W49 is the residue to notice first on this target: a tryptophan, large, flat and aromatic, displayed on a helix. The target is HdeB, an acid stress chaperone from Succinivibrionaceae, and the binder is a 63-residue minibinder of three helices. Every structure and every binding outcome below is computed, and none has been measured, so whether any design really binds is unknown.

Target sequence: MKKLLASAVAALALTVTANVASAEEQDVAKIKCSEFLQSGSTMPLLIMWIDGYLSAASDNTTMDDAYIEELGNKLGEFCGKNQNATLWDAINSLSDE

Starting binder sequence: SLMALLRAHSDEELTRAHRAGLDSGLERIARVFGNGVDPEEVRRFVREQDRAFERFLRSLRAA

The predicted pose of the binder on its target:
């Protein structure tokens, strides 16, 4: 099990950051599984987004044909069984593995 | 097959989608861990992921 472990830094730092990141996650993550299954030529782009997200979330640098095929299979299986769920639900399901 | 569907997209389209997801995941990590994230470890991860993605694209186009 690998994590991006951070050293604790006790220094007080005032950071003023714009909170804009949630819009990008919400755009893909809000897509319903039924819409994902019917997305046609967009589906591979959604899978590429999810691969990038999961890679960062899991500290994963594996990316070969077998991994990508298995990711697509898992997304298709989850969404086939849970058509009213969202891709966010699918991503969270895969992150626990 | 998923590989055939992926081959129908340009390298630029695939890269843009993958990079957007990667950036979103890195932003989440930065929010959760704040100043505890070592920027050199992040840069190393990004370099390794970029190399892995480039190898994937080459394999995709060679098929």
């Amino acid at each position: 099990m690998k994590k991006l472990l951070a050293s604790a830094v006790a220094a007080l730092a005032l950071t003023v950051t714009a909170n804009v990141a949630s819009a990008e996650e919400q755009d893909v993550a809000k897509i319903k599984c039924s819409e994902f299954l019917q997305s046609g030529s967009t589906m591979p782009l959604l899978i590429m987004w999810i691969d990038g997200y999961l890679s960062a979330a899991s500290d994963n640098t594996t990316m070969d044909d077998a991994y990508i095929e298995e990711l697509g299979n898992k997304l298709g299986e989850f969404c086939g069984k849970n058509q009213n769920a969202t891709l966010w639900d699918a991503i969270n399901s895969l992150s626990d593995e | 097959s998923l590989m055939a569907l992926l081959r129908a997209h340009s390298d630029e389209e695939l890269t843009r989608a993958h990079r957007a997801g990667l950036d979103s995941g890195l932003e989440r990590i930065a929010r959760v861990f704040g100043n505890g994230v070592d920027p050199e470890e992040v840069r190393r991860f990004v370099r390794e992921q970029d190399r892995a993605f480039e190898r994937f694209l080459r394999s995709l186009r060679a098929a």

In the starting model, the binder's S24 rests against the target's W49. Binder helix 1 covers the greasy target residues P44, I47, M48 and I68, while helix 3 lies over M63 and the loop around T61. Polar contacts add to this: the binder's H18 hydrogen-bonds to D51, and its Q49 to S55. This starting binder is the first parent. Each design is compared with the current parent and replaces it only if it is predicted to be better.

Design 1: L5H

Grafting L5H onto the parent greatly loosens its predicted grip on the target. The parent is kept. In the parent, L5 on helix 1 packs against the target's P44. With histidine, the model finds no reliable way to dock, so there are no new contacts to read. A likely reason is that histidine is more polar than leucine and suits greasy P44 less well.

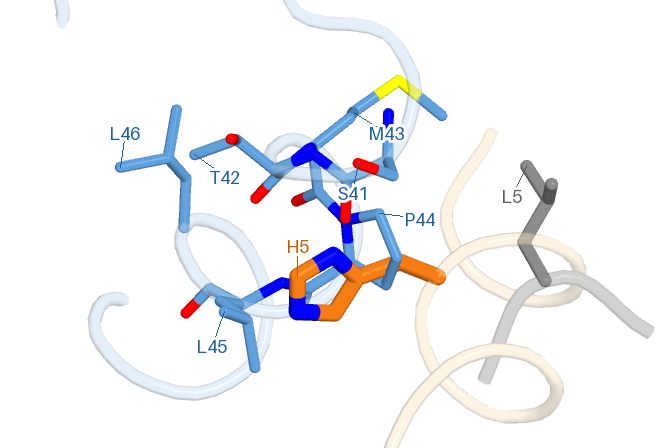
Close-up of L5H laid onto the parent's pose (old side chain gray, new one orange, target blue), with target residues S41, T42, M43, P44, L45 and L46. Only one of the repeated predictions is pictured each time, with dashes for its possible hydrogen bonds; the text follows the consensus of the predictions, so the two can differ.

Design 2: A52W

Benchmarked against the parent, the A52W variant ranks far lower for predicted binding. The parent stands. A52 on helix 3 only grazes the target's T61 and M63. The tryptophan variant yields no trustworthy pose. Perhaps the much larger side chain has no room where a small alanine sat.

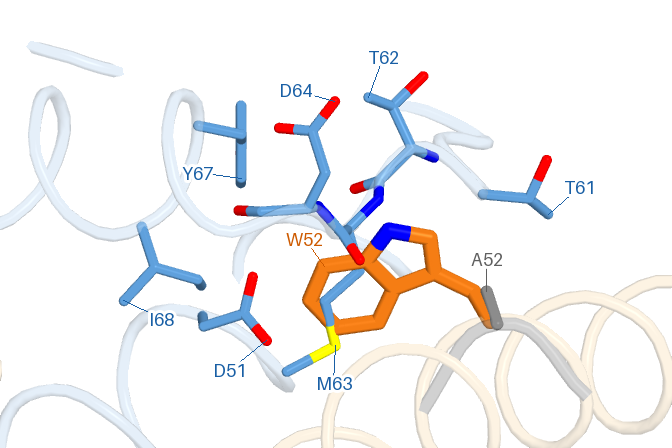
Close-up of A52W laid onto the parent's pose, with target residues D51, T61, T62, M63, D64, Y67 and I68.

Design 3: L14K

Here L14K sharply lowers predicted binding, and the parent does not change. L14 on helix 2 lightly touches the target's L45 and M48. Once it is lysine, the docking is no longer dependable. Placing a positive charge beside two greasy residues is a plausible cause.

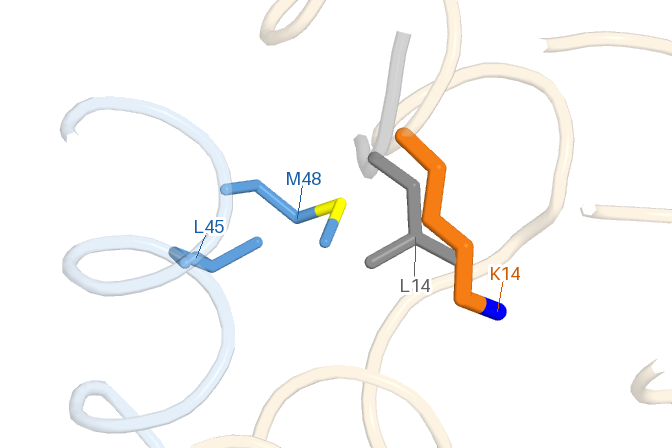
Close-up of L14K laid onto the parent's pose, with target residues L45 and M48.

Design 4: S24W

Introducing S24W into the binder raises its predicted affinity for the target, and this design becomes the new parent. On helix 2, S24 touched only W49. W24 reaches the target's E25, A29, W49, Y53 and W88. The binder's Q49 also gains a hydrogen bond to the backbone of N60, while R28 loses its hydrogen bond to Y53. The gain probably comes from a broad aromatic surface meeting other aromatic residues.

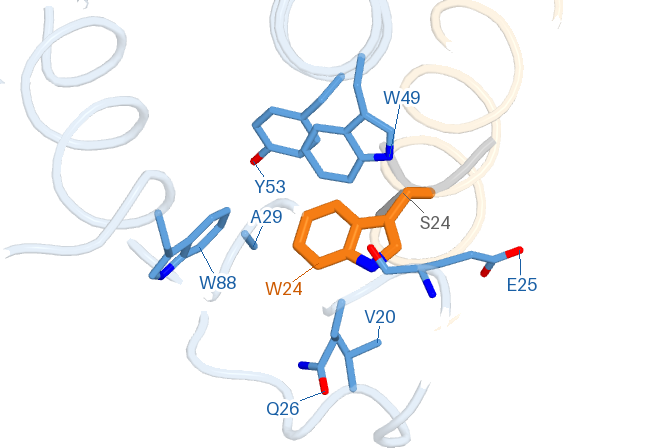
Close-up of S24W, with target residues V20, E25, Q26, A29, W49, Y53 and W88.

Design 5: F53Y

Grafting F53Y onto the parent leaves its predicted grip on the target about the same, so the parent is retained. F53 on helix 3 packs against the target's M63; Y53 covers both M48 and M63. Elsewhere, the binder's H18 no longer packs against D51. Tyrosine keeps the aromatic ring, which may be why so little changes.

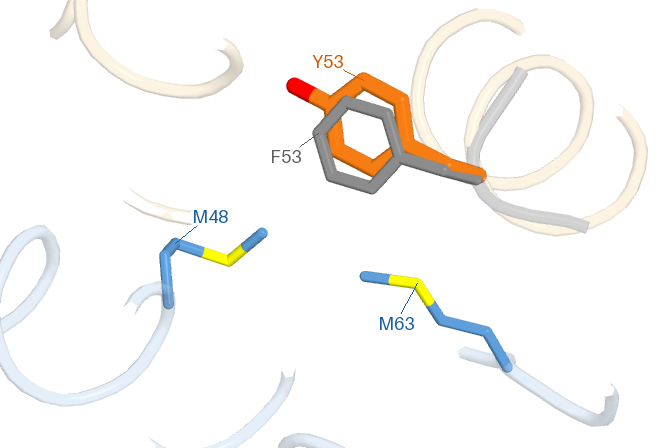
Close-up of F53Y, with target residues M48 and M63.

Design 6: A17G + F33L + A52F + F53N

Benchmarked against the parent, the A17G + F33L + A52F + F53N variant ranks far lower for predicted binding. The parent remains. A17 and F33 on helix 2 pack against the target's L45 and A8, F53 against M63, and A52 sits lightly by T61 and M63. None of the replacements has a dependable modelled position. F53N swaps an aromatic ring for a small polar group, a possible cost, but the four mutations cannot be separated.

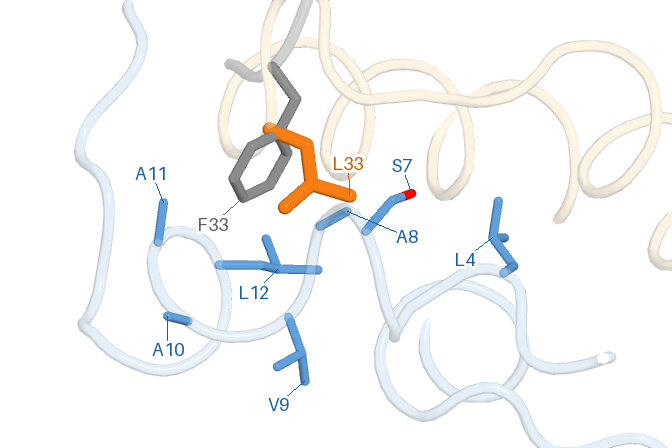
Close-up of F33L laid onto the parent's pose, with target residues L4, S7, A8, V9, A10, A11 and L12.

Design 7: M3F

Here M3F lowers predicted binding by a large margin, and the parent holds its place. M3 on helix 1 packs against the target's D65, I68 and E69. With phenylalanine, the model cannot settle on a docked arrangement. A rigid ring may fit this mixed greasy and acidic patch less easily than methionine's flexible chain.

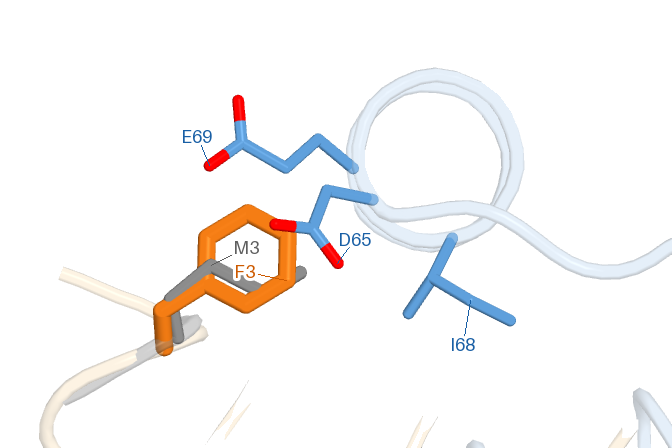
Close-up of M3F laid onto the parent's pose, with target residues D65, I68 and E69.

Design 8: E13D + L26F + R28N + V37Q

Introducing E13D + L26F + R28N + V37Q into the binder lowers its predicted affinity for the target. The parent is unchanged. On helix 2, R28 packs against the target's W88, and N28 has no lasting contact. F26 only grazes A56, where L26 packed. D13 still brushes L45, and Q37 loses V37's light touch on L4 and S7. The whole pose shifts. Asparagine is much shorter than arginine, which may explain the lost W88 contact, though no single mutation can be blamed for the ranking.

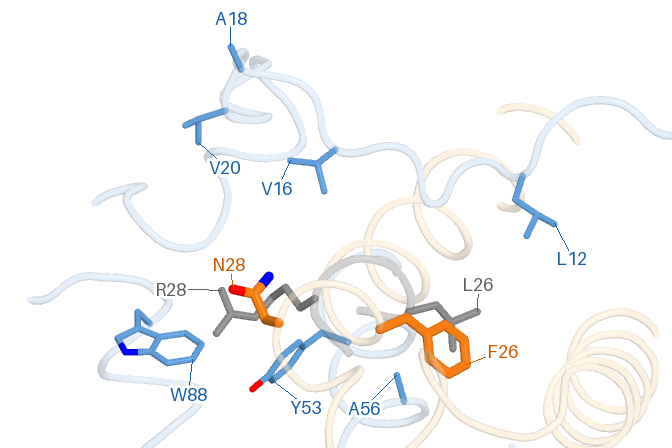
Close-up of R28N and L26F, with target residues L12, V16, A18, V20, Y53, A56 and W88.

Design 9: L5A

Grafting L5A onto the parent leaves its predicted grip on the target roughly unchanged, and the parent is kept. A5 makes only slight contact with the target's P44, where L5 packed. The binder's I29 now packs against A8. Alanine is small but still nonpolar, so the site may tolerate losing bulk better than gaining polarity.

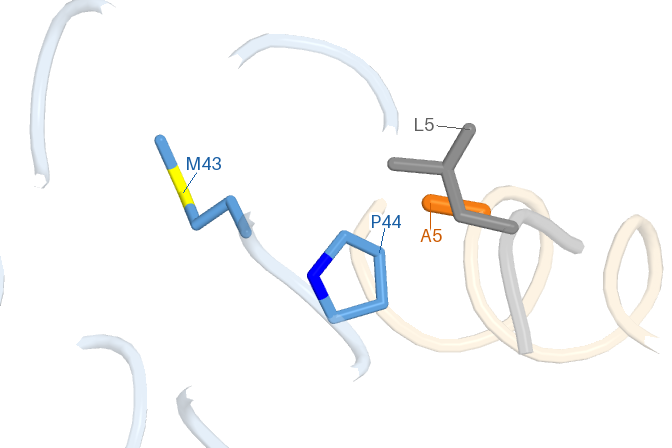
Close-up of L5A, with target residues M43 and P44.

Design 10: L2Q + L22M + I29P + R44K

Benchmarked against the parent, the L2Q + L22M + I29P + R44K variant ranks lower for predicted binding. The parent carries on. L2 on helix 1 packs against the target's P44, I47 and I68. Q2 instead packs against E69 and G72 and hydrogen-bonds to the backbone of E69. M22 keeps G52 but loses A56, and P29 and K44 lose their parents' light contacts. The pose moves, F56 gains D65, and Q49 drops its bond to N60. Trading greasy contact for polar contact at position 2 may cost something, but the mutations came together.

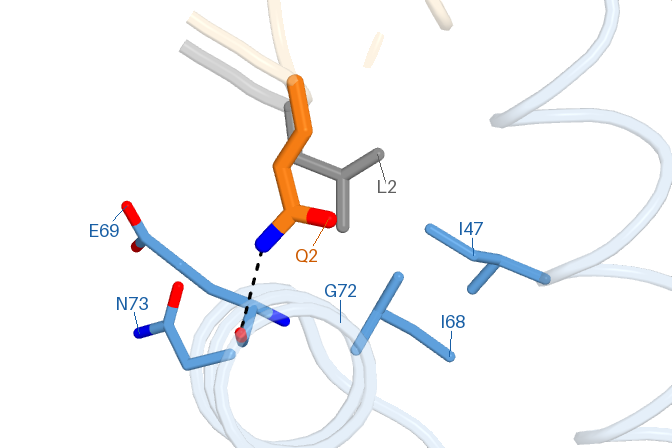
Close-up of L2Q, with the old binder laid onto the new pose and target residues I47, I68, E69, G72 and N73.

Design 11: L2A + L14M + E48L + F53Y

Here L2A + L14M + E48L + F53Y greatly lowers predicted binding, and the parent is not replaced. L2 covers the target's P44, I47 and I68, E48 packs against T61, and F53 against M63, while L14 grazes L45 and M48. No replacement can be placed reliably. The small alanine at position 2 would cover less greasy surface, a possible factor; F53Y alone was nearly neutral.

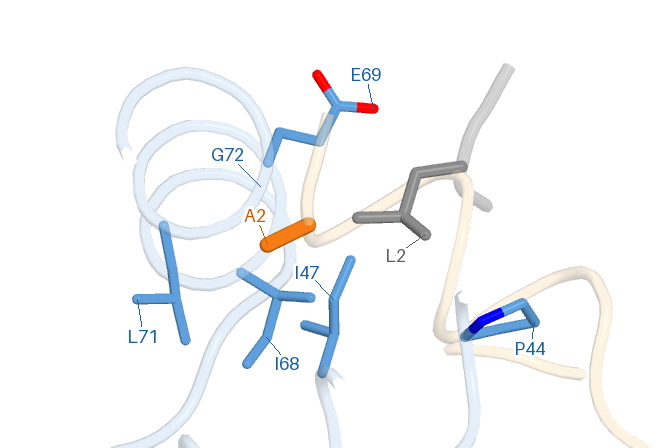
Close-up of L2A laid onto the parent's pose, with target residues P44, I47, I68, E69, L71 and G72.

Design 12: L5F

Introducing L5F into the binder lowers its predicted affinity for the target, so the parent remains. F5 still packs against the target's P44, just as L5 did. The contacts therefore do not explain the drop; the ring's extra bulk is one possibility.

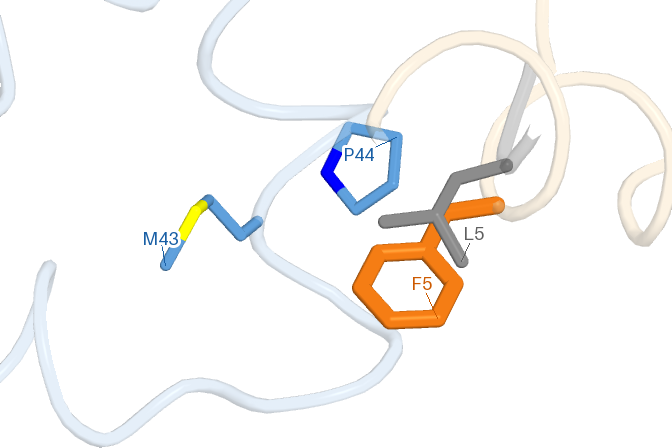
Close-up of L5F, with target residues M43 and P44.

Design 13: L14M + L26V + R31A + F33Y

Grafting L14M + L26V + R31A + F33Y onto the parent loosens its predicted grip on the target. The parent is retained. All four lie on helix 2. M14 packs more firmly against the target's M48, and Y33 still meets A8. V26 barely reaches A56, A31 loses a faint contact with A18, and H18 no longer packs against M63. Valine's shorter side chain may weaken the A56 contact, but its share of the result is unknown.

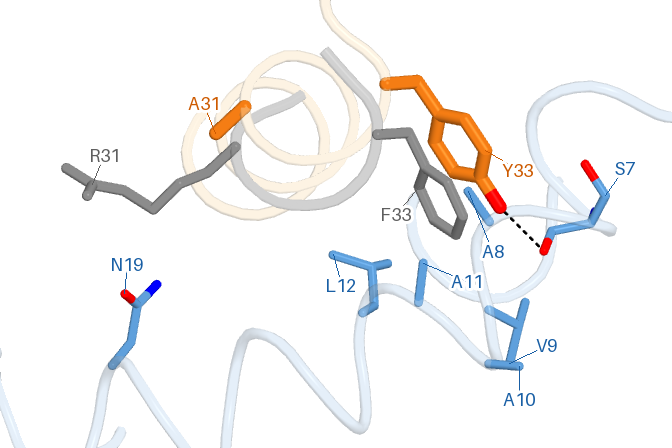
Close-up of F33Y and R31A, with target residues S7, A8, V9, A10, A11, L12 and N19.

Design 14: L22N + R28M + D38T + E41D

Benchmarked against the parent, the L22N + R28M + D38T + E41D variant ranks lower for predicted binding. The parent stays. N22 hydrogen-bonds to the backbone of the target's G52 but loses A56. M28 leaves W88 for L12 and V16. Position 38 touches nothing before or after, and D41 loses a faint contact. G21's backbone bond with Y53 disappears, as does the packing of F45 and E48 on T61, though A52 now reaches T61. Polar asparagine may suit A56 poorly, but the combined result has no single clear cause.

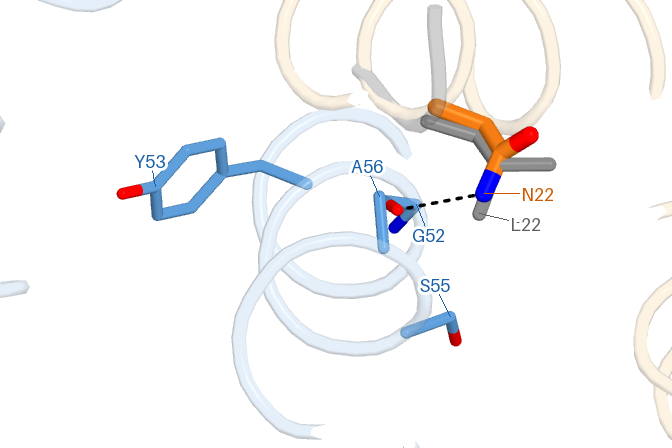
Close-up of L22N, with target residues G52, Y53, S55 and A56.

Design 15: F56H

Here F56H lowers predicted binding strongly, and the parent is unchanged. F56 on helix 3 packs against the target's M48, M63, D64 and I68. Histidine leaves the model without a credible pose. Its smaller, more polar ring probably suits the methionines and isoleucine less well.

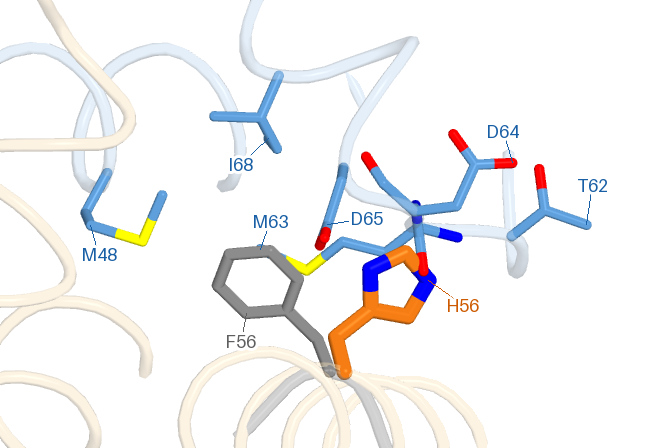
Close-up of F56H laid onto the parent's pose, with target residues M48, T62, M63, D64, D65 and I68.

Design 16: M3Y + L5M + I29L + F56L

Introducing M3Y + L5M + I29L + F56L into the binder greatly lowers its predicted affinity for the target. The parent is kept. Y3 holds only D65, losing the target's I68 and E69. M5 still packs against P44, and L29 barely touches A56. L56 keeps M63 and I68 but loses M48 and D64. The pose shifts, and Q49 loses its bond to S55. Leucine lacks phenylalanine's broad ring, perhaps part of the loss, but the mutations are not isolated.

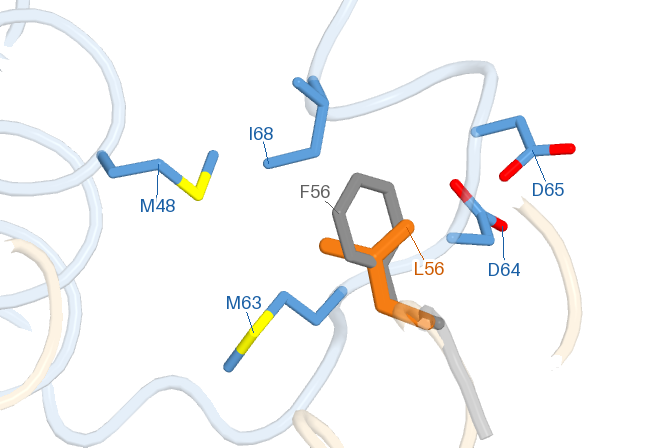
Close-up of F56L, with target residues M48, M63, D64, D65 and I68.

Design 17: R28L + F45Y + Q49M + F56Y

Grafting R28L + F45Y + Q49M + F56Y onto the parent severely loosens its predicted grip on the target, and the parent holds. R28 packs against the target's W88, F45 spans L4 and residues from S55 to T61, and F56 covers M48, M63, D64 and I68. Q49 hydrogen-bonds to S55 and the backbone of N60. No convincing pose survives. Methionine cannot replace glutamine's hydrogen bonds, one possible cost among four changes.

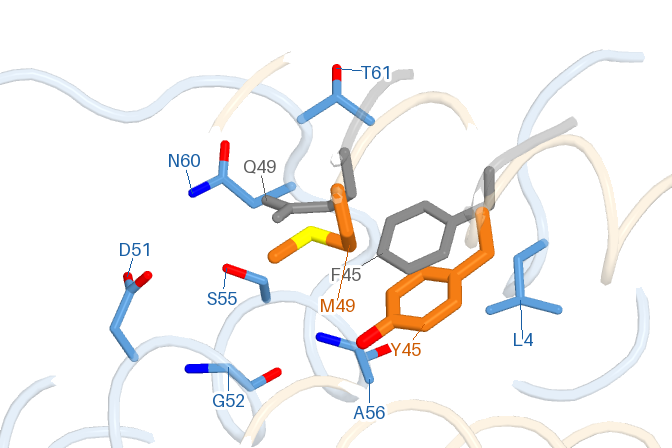
Close-up of F45Y and Q49M laid onto the parent's pose, with target residues L4, D51, G52, S55, A56, N60 and T61.

Design 18: L5M + L22I + E27R + F56W

Benchmarked against the parent, the L5M + L22I + E27R + F56W variant ranks higher for predicted binding and becomes the new parent. M5 packs against the target's M43 as well as P44. I22 keeps G52 but loses A56. R27 forms a salt bridge with E25, where E27 made no lasting contact. W56 keeps M48, M63 and D64, gives up I68 and hydrogen-bonds to D65. Elsewhere, R44 pairs with D59 and A52 packs against T62. Opposite charges at R27 and E25 offer a plausible gain, but credit cannot be divided among the four.

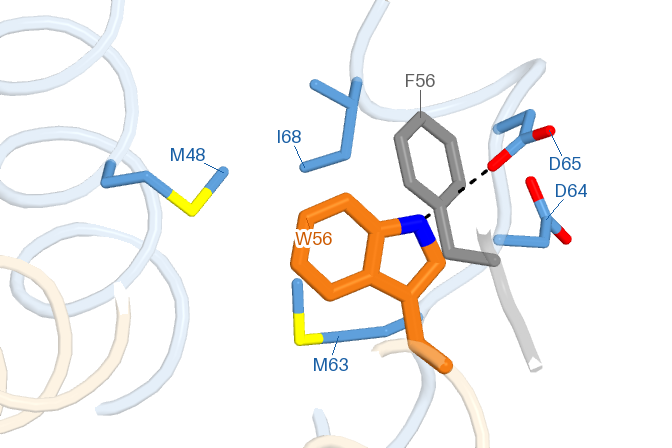
Close-up of F56W, with target residues M48, M63, D64, D65 and I68.

The best design

Design 18 is the overall best, and it is predicted to bind far better than the starting binder. It carries S24W + L5M + L22I + E27R + F56W.

Final binder sequence: SLMAMLRAHSDEELTRAHRAGIDWGLRRIARVFGNGVDPEEVRRFVREQDRAFERWLRSLRAA

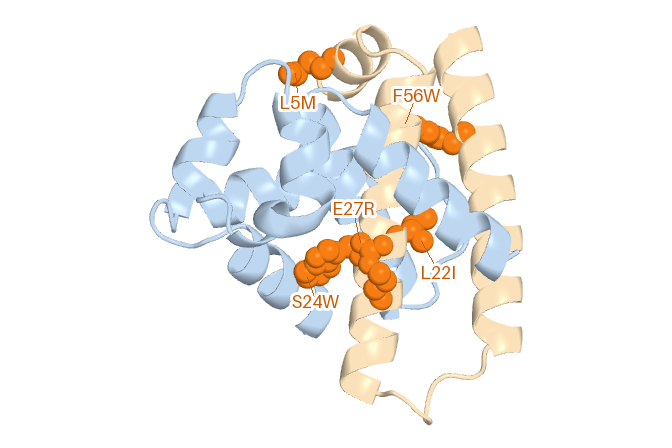
The whole final complex, with the target pale blue, the binder pale orange, and the side chains that differ from the start as orange spheres.

What this target wants from a binder

The clearest lesson is at position 24, where the predictions favor a large aromatic side chain against the target's A29, W49, Y53 and W88. At position 56 they favor a broad aromatic over M48 and M63: histidine alone fails badly, while tryptophan appears in the best design, though alongside other changes. Position 53 accepts phenylalanine or tyrosine over M63.

On helix 1, the predictions favor keeping methionine at position 3 and a nonpolar, non-aromatic side chain at position 5, near P44. Leucine at position 2 covers P44, I47 and I68, and both designs that replace it do worse, though never with that change alone. Position 14 should avoid lysine, and position 52 should avoid tryptophan.

Polar contacts are promising at the edges. An arginine at 27 can meet E25, Q49 can bond to S55 and N60, and R28 can lie against W88. These are tentative lessons, because each of those positions changed only in combination.